Researcher: An exposed tryptophan lies among the strands of this site on a bifunctional nuclease family protein from Bacillota. The binder is a 73-residue helical minibinder.

Target, possibly one domain of the protein: MVQVTIERVGLDSTTDQGVIILADLSKTTIIPIWVRTLEASAIALPLQGVVPPRPLTHDLLLEVIKKLGAKVVMVLIRELKDEVFYASLVLDVDGEREEIDCRPSDAMALALRAEAPIYVADSVIMEAGIPAEDSQIQ

Starting binder: DRAKLARKLKTAAFFASSALNSEDPEDSEFYYKWGKSAHKVVARYAGLLGPEEVKKILKKFEEVYEEVRRRRQ

In silico complex, binder last:
């Protein structure tokens, strides 16, 4: 698996779609992940440093995780199957790793708020990745 | 697989449109650079489907990228 950062969030309100553009740390590949506009906005707000006046769903969810004594360790976008992306939220619960299946949008929204690393499986990069122009094979 | 091609096309189309229409020059440059890369991915993948369909798709994207290049002057 490869560690990534969220490079940009693009919005297309005319089609109710957003794209989360991930990039590896060396910026040699990007991985665009299409989501709905509301899912994209949950990621875009913390990226822009926007702090809402009341906690939104992902802020509340992180607070509940913390109050129960757990920690967000990492998130993994693990699989692309039938054009659906699958993600894992990895928690530390009393020294044990717990893996929870979730949407990539929710995993990323939590990772940003928790300042946890984001990873993408090699199989997902092979299927959905866009390599930099100078590294492509013609 | 047409579903995989459709996703790749949507990405390339969005990047091309964003390169052309973004008001922020840094965003326009990002989408132009990666839009060309996305176009090459589409071309490689679409070559598995048939030459005529490939030619039409590629020609449309080339027209958009030429317009972006002109505006970057």
């Amino acid at each position: 698996m490869v560690q990534v950062t969220i490079e940009r969030v693009g919005l297309d309100s005319t089609t109710d779609q957003g794209v989360i553009i991930l990039a590896d740390l060396s910026k040699t590949t990007i991985i665009p992940i299409w989501v709905r506009t509301l899912e994209a906005s949950a990621i875009a707000l913390p990226l822009q440093g926007v702090v809402p006046p009341r906690p939104l769903t992902h802020d509340l969810l992180l607070e509940v995780i913390k109050k129960l004594g757990a920690k967000v360790v990492m998130v993994l976008i693990r699989e692309l199957k039938d054009e659906v992306f699958y993600a894992s939220l990895v928690l530390d619960v009393d020294g044990e790793r717990e893996e929870i299946d979730c949407r990539p949008s929710d995993a990323m929204a939590l990772a940003l708020r928790a300042e946890a690393p984001i990873y993408v499986a090699d199989s997902v990069i092979m299927e959905a990745g866009i390599p930099a122009e100078d590294s492509q094979i013609q | 697989d047409r579903a995989k091609l459709a996703r790749k096309l949507k990405t390339a189309a969005f990047f091309a449109s964003s390169a052309l229409n973004s008001e922020d020059p840094e965003d326009s440059e990002f989408y132009y650079k990666w839009g060309k890369s996305a176009h090459k991915v589409v071309a490689r993948y679409a070559g598995l489907l048939g030459p005529e369909e490939v030619k039409k798709i590629l020609k449309k994207f080339e027209e958009v990228y030429e317009e972006v290049r002109r505006r970057r002057q």

Modeller: Every structure and binding outcome here is computed rather than measured. That tryptophan, target Trp34, meets Lys10, Thr11 and Phe14 on the binder's first helix. The second helix carries the binder's own Trp34 and reaches from target Arg8 to the loop around Ile130.

Researcher: What does F14Y+E26Q+A38E+K40H do?

Modeller: Binder Phe14 covers target Gly10, Leu11, Asp12, Val19 and Trp34. Binder Glu26 and Ala38 graze target Arg8 and Ile130 respectively, and binder Lys40 pairs with target Glu133. The design ranks worse than the start. The tyrosine keeps only Val19 and Trp34, and the salt bridge disappears, although binder Glu38 meets Ile130. The added hydroxyl may fit poorly, but its effect is not isolated.

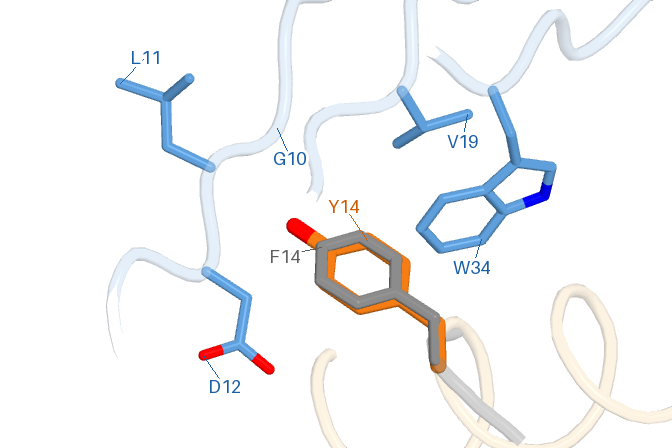
F14Y near target Gly10, Val19 and Trp34, with the old side chain gray, the new orange and target residues blue. Each close-up shows one of several predicted models, with close polar atoms joined by dashes; the description keeps to bonds found in a majority of the models.

Researcher: And T11D+A38V+K40A?

Modeller: Besides changing Ala38 and Lys40, this replaces binder Thr11, which touches target Pro32 and hydrogen-bonds to target Trp34. It ranks level with the start, which stays. Aspartate preserves both contacts and valine reaches target Ile130, perhaps offsetting losses that include the Glu133 bridge.

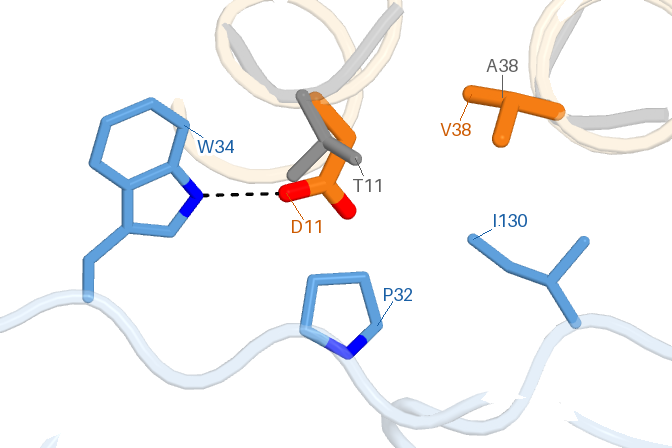
T11D+A38V with target Pro32, Trp34 and Ile130.

Researcher: How about A13Q+E23K+S37Y+H39R?

Modeller: Of these binder residues, only Ser37 has a steady contact, a hydrogen bond to the backbone of target Glu133. The design scores above the start and becomes the running best. Tyr37 lies against target Ala132 and Glu133, while the others remain off the interface. A broad ring plausibly covers this loop better, though credit belongs to the set.

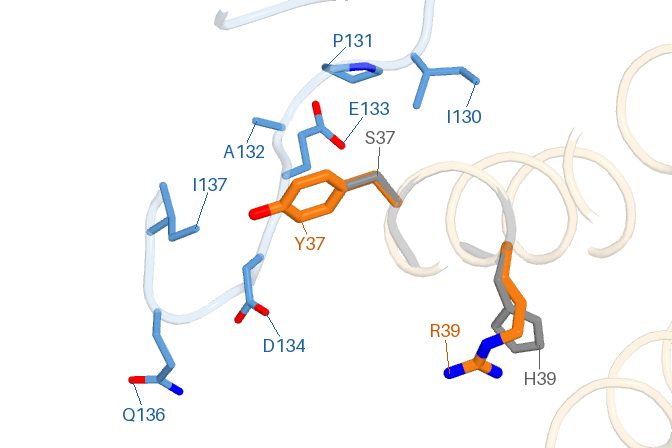
S37Y+H39R with target Ala132, Glu133 and their neighbours.

Researcher: What happens with K4Y+K10L?

Modeller: On the binder's first helix, Lys4 forms a salt bridge with target Glu127, while Lys10 hydrogen-bonds to target Gln17 and leans on target Trp34. The pair is predicted to diminish binding. The replacements touch Glu127 and Trp34 but lose both polar bonds, suggesting that packing alone cannot replace the lysines' amino groups.

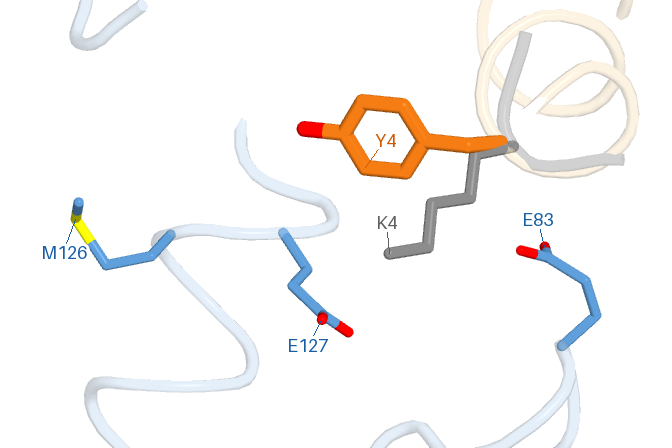
K4Y with target Glu83, Met126 and Glu127.

Researcher: And V41A+P51V?

Modeller: Binder Val41 rests on target Ile130, and binder Pro51 sits in a loop off the interface. This ranks better, so both substitutions carry forward. Neither new residue holds a target contact, although binder Phe14 picks up target Leu11. The contacts offer no clear explanation.

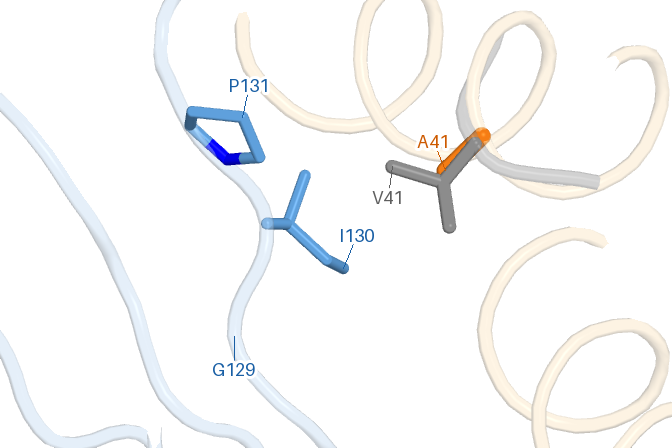
V41A with target Gly129, Ile130 and Pro131.

Researcher: What about K10M+W34V?

Modeller: Binder Lys10 bonds to target Gln17, and binder Trp34 spans target Lys27 through Ile30, plus Ile130 and Ala132. The design scores far below the running best. Methionine loses the hydrogen bond, and valine reaches only target Ile30 and Ile137. Valine is probably too small to bridge strand and loop as the indole does, though either substitution could contribute.

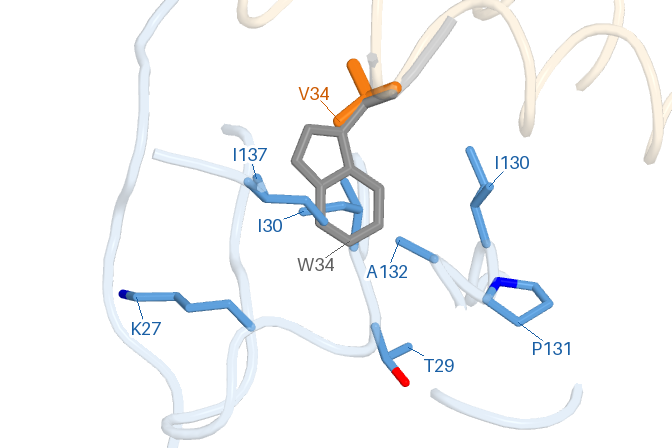
W34V with target Thr29, Ile30, Ile130 and Ile137.

Researcher: How does A3L+R7S+F30W+A38M fare?

Modeller: Binder Arg7 pairs with target Glu83, which binder Ala3 brushes. Binder Phe30 lies across target Glu7, Arg8 and Ile21, and binder Ala38 skims target Ile130. It ranks worse. Leucine and methionine make fuller contact, and tryptophan adds target Ile30 and a hydrogen bond to Glu7. However, the Glu83 bridge goes and binder Tyr31 leaves Ile21, losses that may outweigh the extra packing.

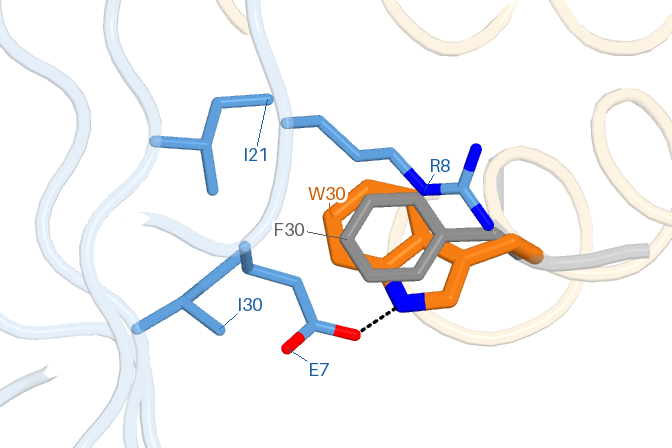
F30W with target Glu7, Arg8, Ile21 and Ile30.

Researcher: And S22A+E26D+R69K?

Modeller: Binder Ser22 and Arg69 have no steady partner, and Glu26 only grazes target Arg8. The set is predicted to be tolerated, without displacing the running best. Aspartate keeps the charge and the marginal contact while the others stay clear, which likely explains the tie.

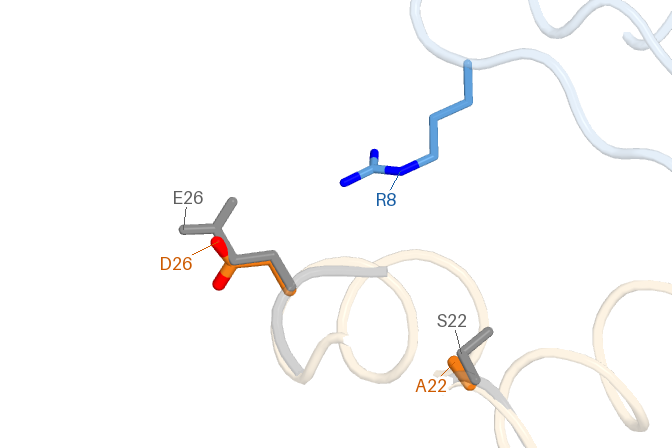
E26D+S22A with target Arg8.

Researcher: What does P25R+K40A do?

Modeller: In the running best, neither Pro25 nor Lys40 steadily touches the target. The ranking hardly moves, and neither substitution is kept. Their replacements make no contact either, and binder Tyr31 loses target Arg8 at no apparent net cost.

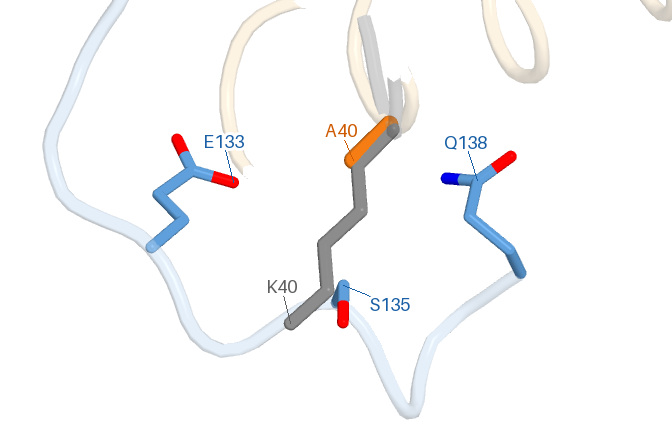
K40A with target Glu133, Ser135 and Gln138.

Researcher: And R7L+K10E+D27S+Y31I?

Modeller: Binder Arg7, Lys10 and Asp27 make polar links to target Glu83, Gln17 and Arg8 respectively, and binder Tyr31 covers target Arg8 and Ile21. The combination is predicted to destabilize the complex severely. No reliable placement emerges, so new contacts are unknown. Removing salt bridges from both helices while reversing a charge probably spoils the electrostatic match.

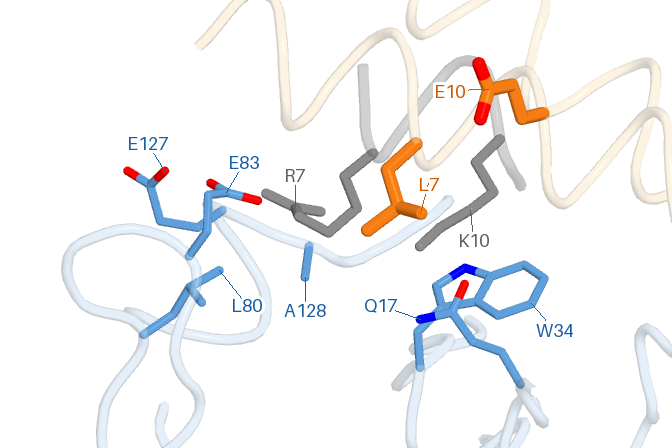
R7L+K10E laid onto the earlier design's pose, with target Gln17, Trp34 and Glu83.

Researcher: What about K4R+F14L+F30V?

Modeller: Binder Lys4 pairs with target Glu127, while the two phenylalanines cover the target's strands around Val19 and Ile21. This ranks far worse, and the binder's position becomes uncertain. Smaller aliphatic side chains may be unable to reproduce the rings' flat contact with the sheet.

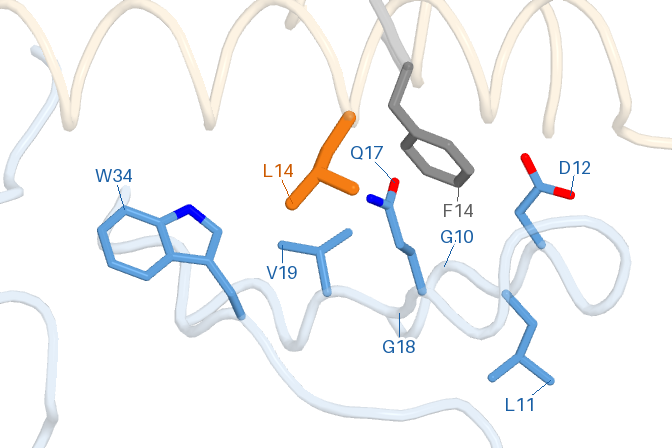
F14L with target Gly10, Val19 and Trp34.

Researcher: And K4R+K10S+F30Q?

Modeller: The original residues engage target Glu127, the Gln17 and Trp34 pair, and the Ile21 patch respectively. Predicted binding diminishes sharply. The replacements merely brush target Glu83, Trp34 and Arg8. Binder Phe14 and Tyr31 also lose contacts, while binder Trp34 gains target Arg8 and Ile21, suggesting that the interface shifts when several supports go together.

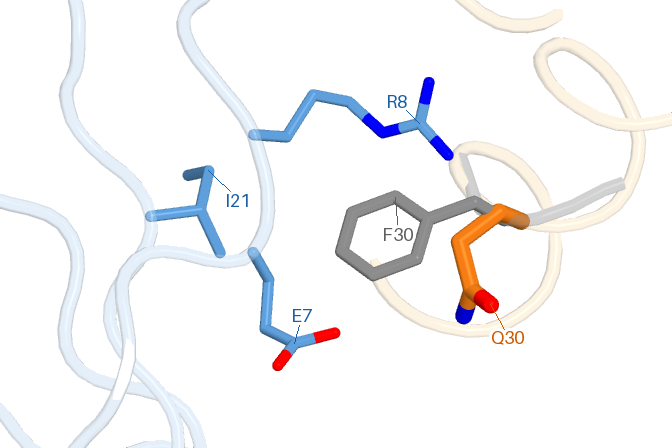
F30Q with target Glu7, Arg8 and Ile21.

Researcher: How does D1G+K40A+K60R fare?

Modeller: Binder Asp1 sits near target Glu83, another negative charge, while binder Lys40 and Lys60 lack steady contacts. The set is predicted to be advantageous and becomes the running best. None of the new residues engages the target. Relief of charge repulsion is plausible, especially as earlier designs containing K40A only tie, but D1G is not tested alone.

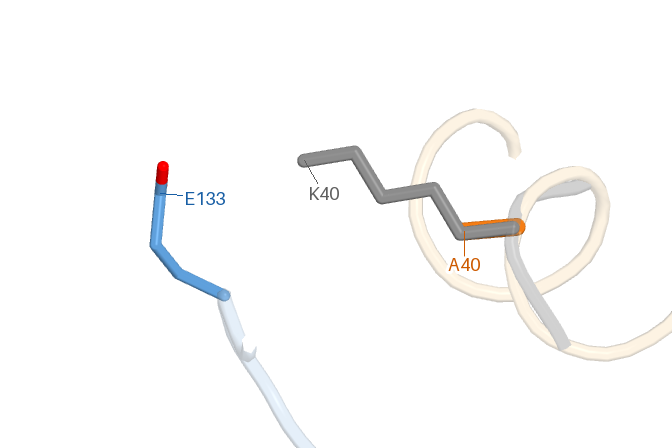
K40A with target Glu133.

Researcher: What happens with A3V+F14L+F15Q+F30S?

Modeller: Binder Ala3 now touches target Glu83. Binder Phe15 rests on target Ile21 and Ile30, joining binder Phe14 and Phe30 over the strands. The change is predicted to be highly damaging, and no dependable binding arrangement results. Stripping these rings probably removes much of the interface's hydrophobic core.

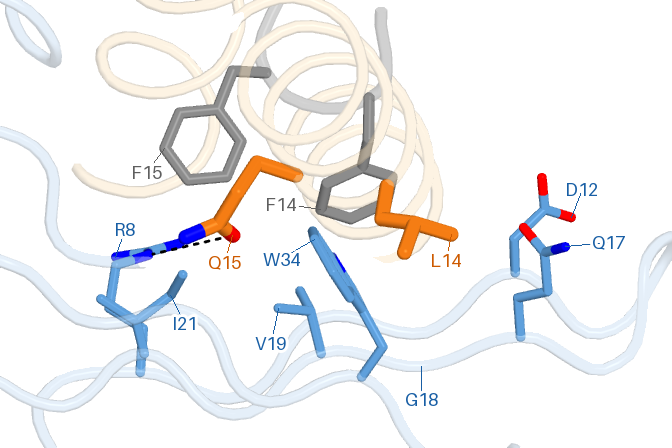
F14L+F15Q with target Val19, Ile21 and Trp34.

Researcher: And E26D+E63R+V64I?

Modeller: Binder Glu26 skims target Arg8, and the binder's third-helix Glu63 and Val64 are off the interface. The design scores about level and is not adopted. The new residues behave like the old, probably because they are peripheral. Elsewhere, binder Tyr37 trades contact with target Glu133 for a hydrogen bond to the Ala132 backbone.

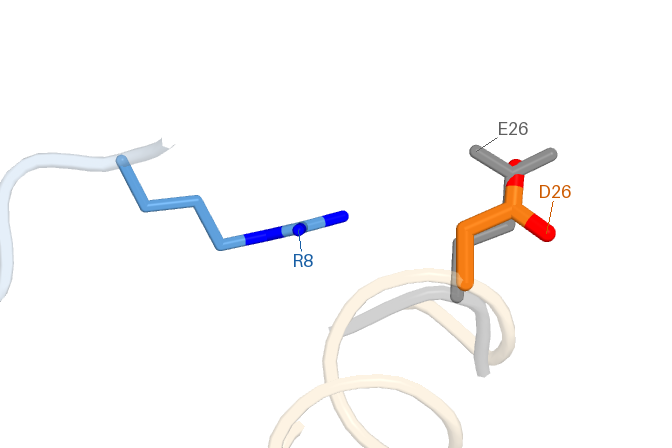
E26D with target Arg8.

Researcher: What about K8L+S18E?

Modeller: Binder Lys8 lightly touches target Glu127, and binder Ser18 has no steady partner. Predicted binding is essentially unchanged, so the running best stays. Leucine reaches target Ile130, and the Glu127 salt bridge passes from binder Lys4 to Arg7, apparently an even exchange.

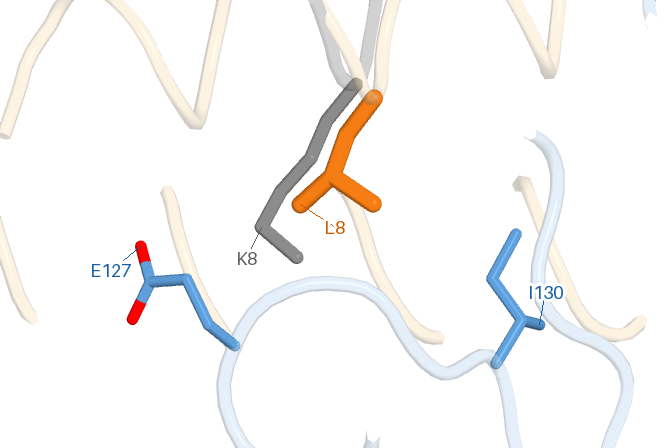
K8L with target Glu127 and Ile130.

Researcher: Which design is best overall?

Modeller: The one carrying D1G+A13Q+E23K+S37Y+H39R+K40A+V41A+P51V+K60R. It ranks far better than the start, with a confidently predicted interface.

Its sequence: GRAKLARKLKTAQFFASSALNSKDPEDSEFYYKWGKYARAAVARYAGLLGVEEVKKILKRFEEVYEEVRRRRQ

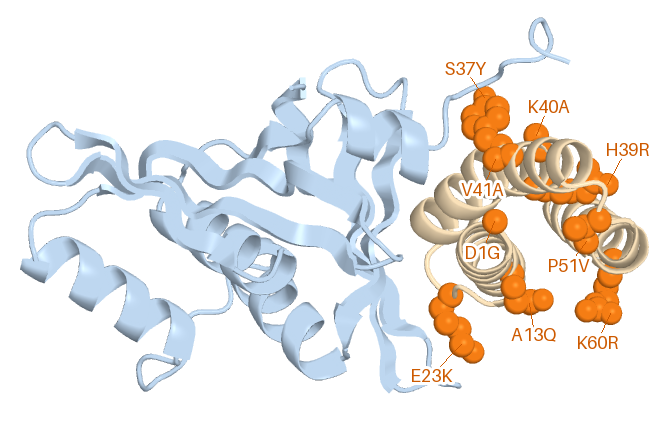
The final complex, with the target pale blue, the binder pale orange and side chains that differ from the start as orange spheres.

Researcher: So what does this target want from a binder?

Modeller: The predictions favor an aromatic core: binder Phe14 against target Val19 and Trp34, binder Phe15, Phe30 and Tyr31 around target Ile21, and binder Trp34 between target Ile30 and Ile130. Binder Tyr37 extends that cover along the target's loop.

Around the core, they favor matched polar groups: positive binder Lys4 and Arg7 facing target Glu127 and Glu83, negative binder Asp27 facing target Arg8, and binder Lys10 and Thr11 hydrogen-bonding to target Gln17 and Trp34. Small, uncharged residues suffice at binder positions 1, 40 and 41.

Because substitutions come in groups, individual roles remain inferences. Still, the predictions disfavor designs that shrink the core rings or give up binder Arg7 or Lys10. Extra bulk is no guarantee either, since the designs with tyrosine at binder position 14 or tryptophan at 30 both rank worse.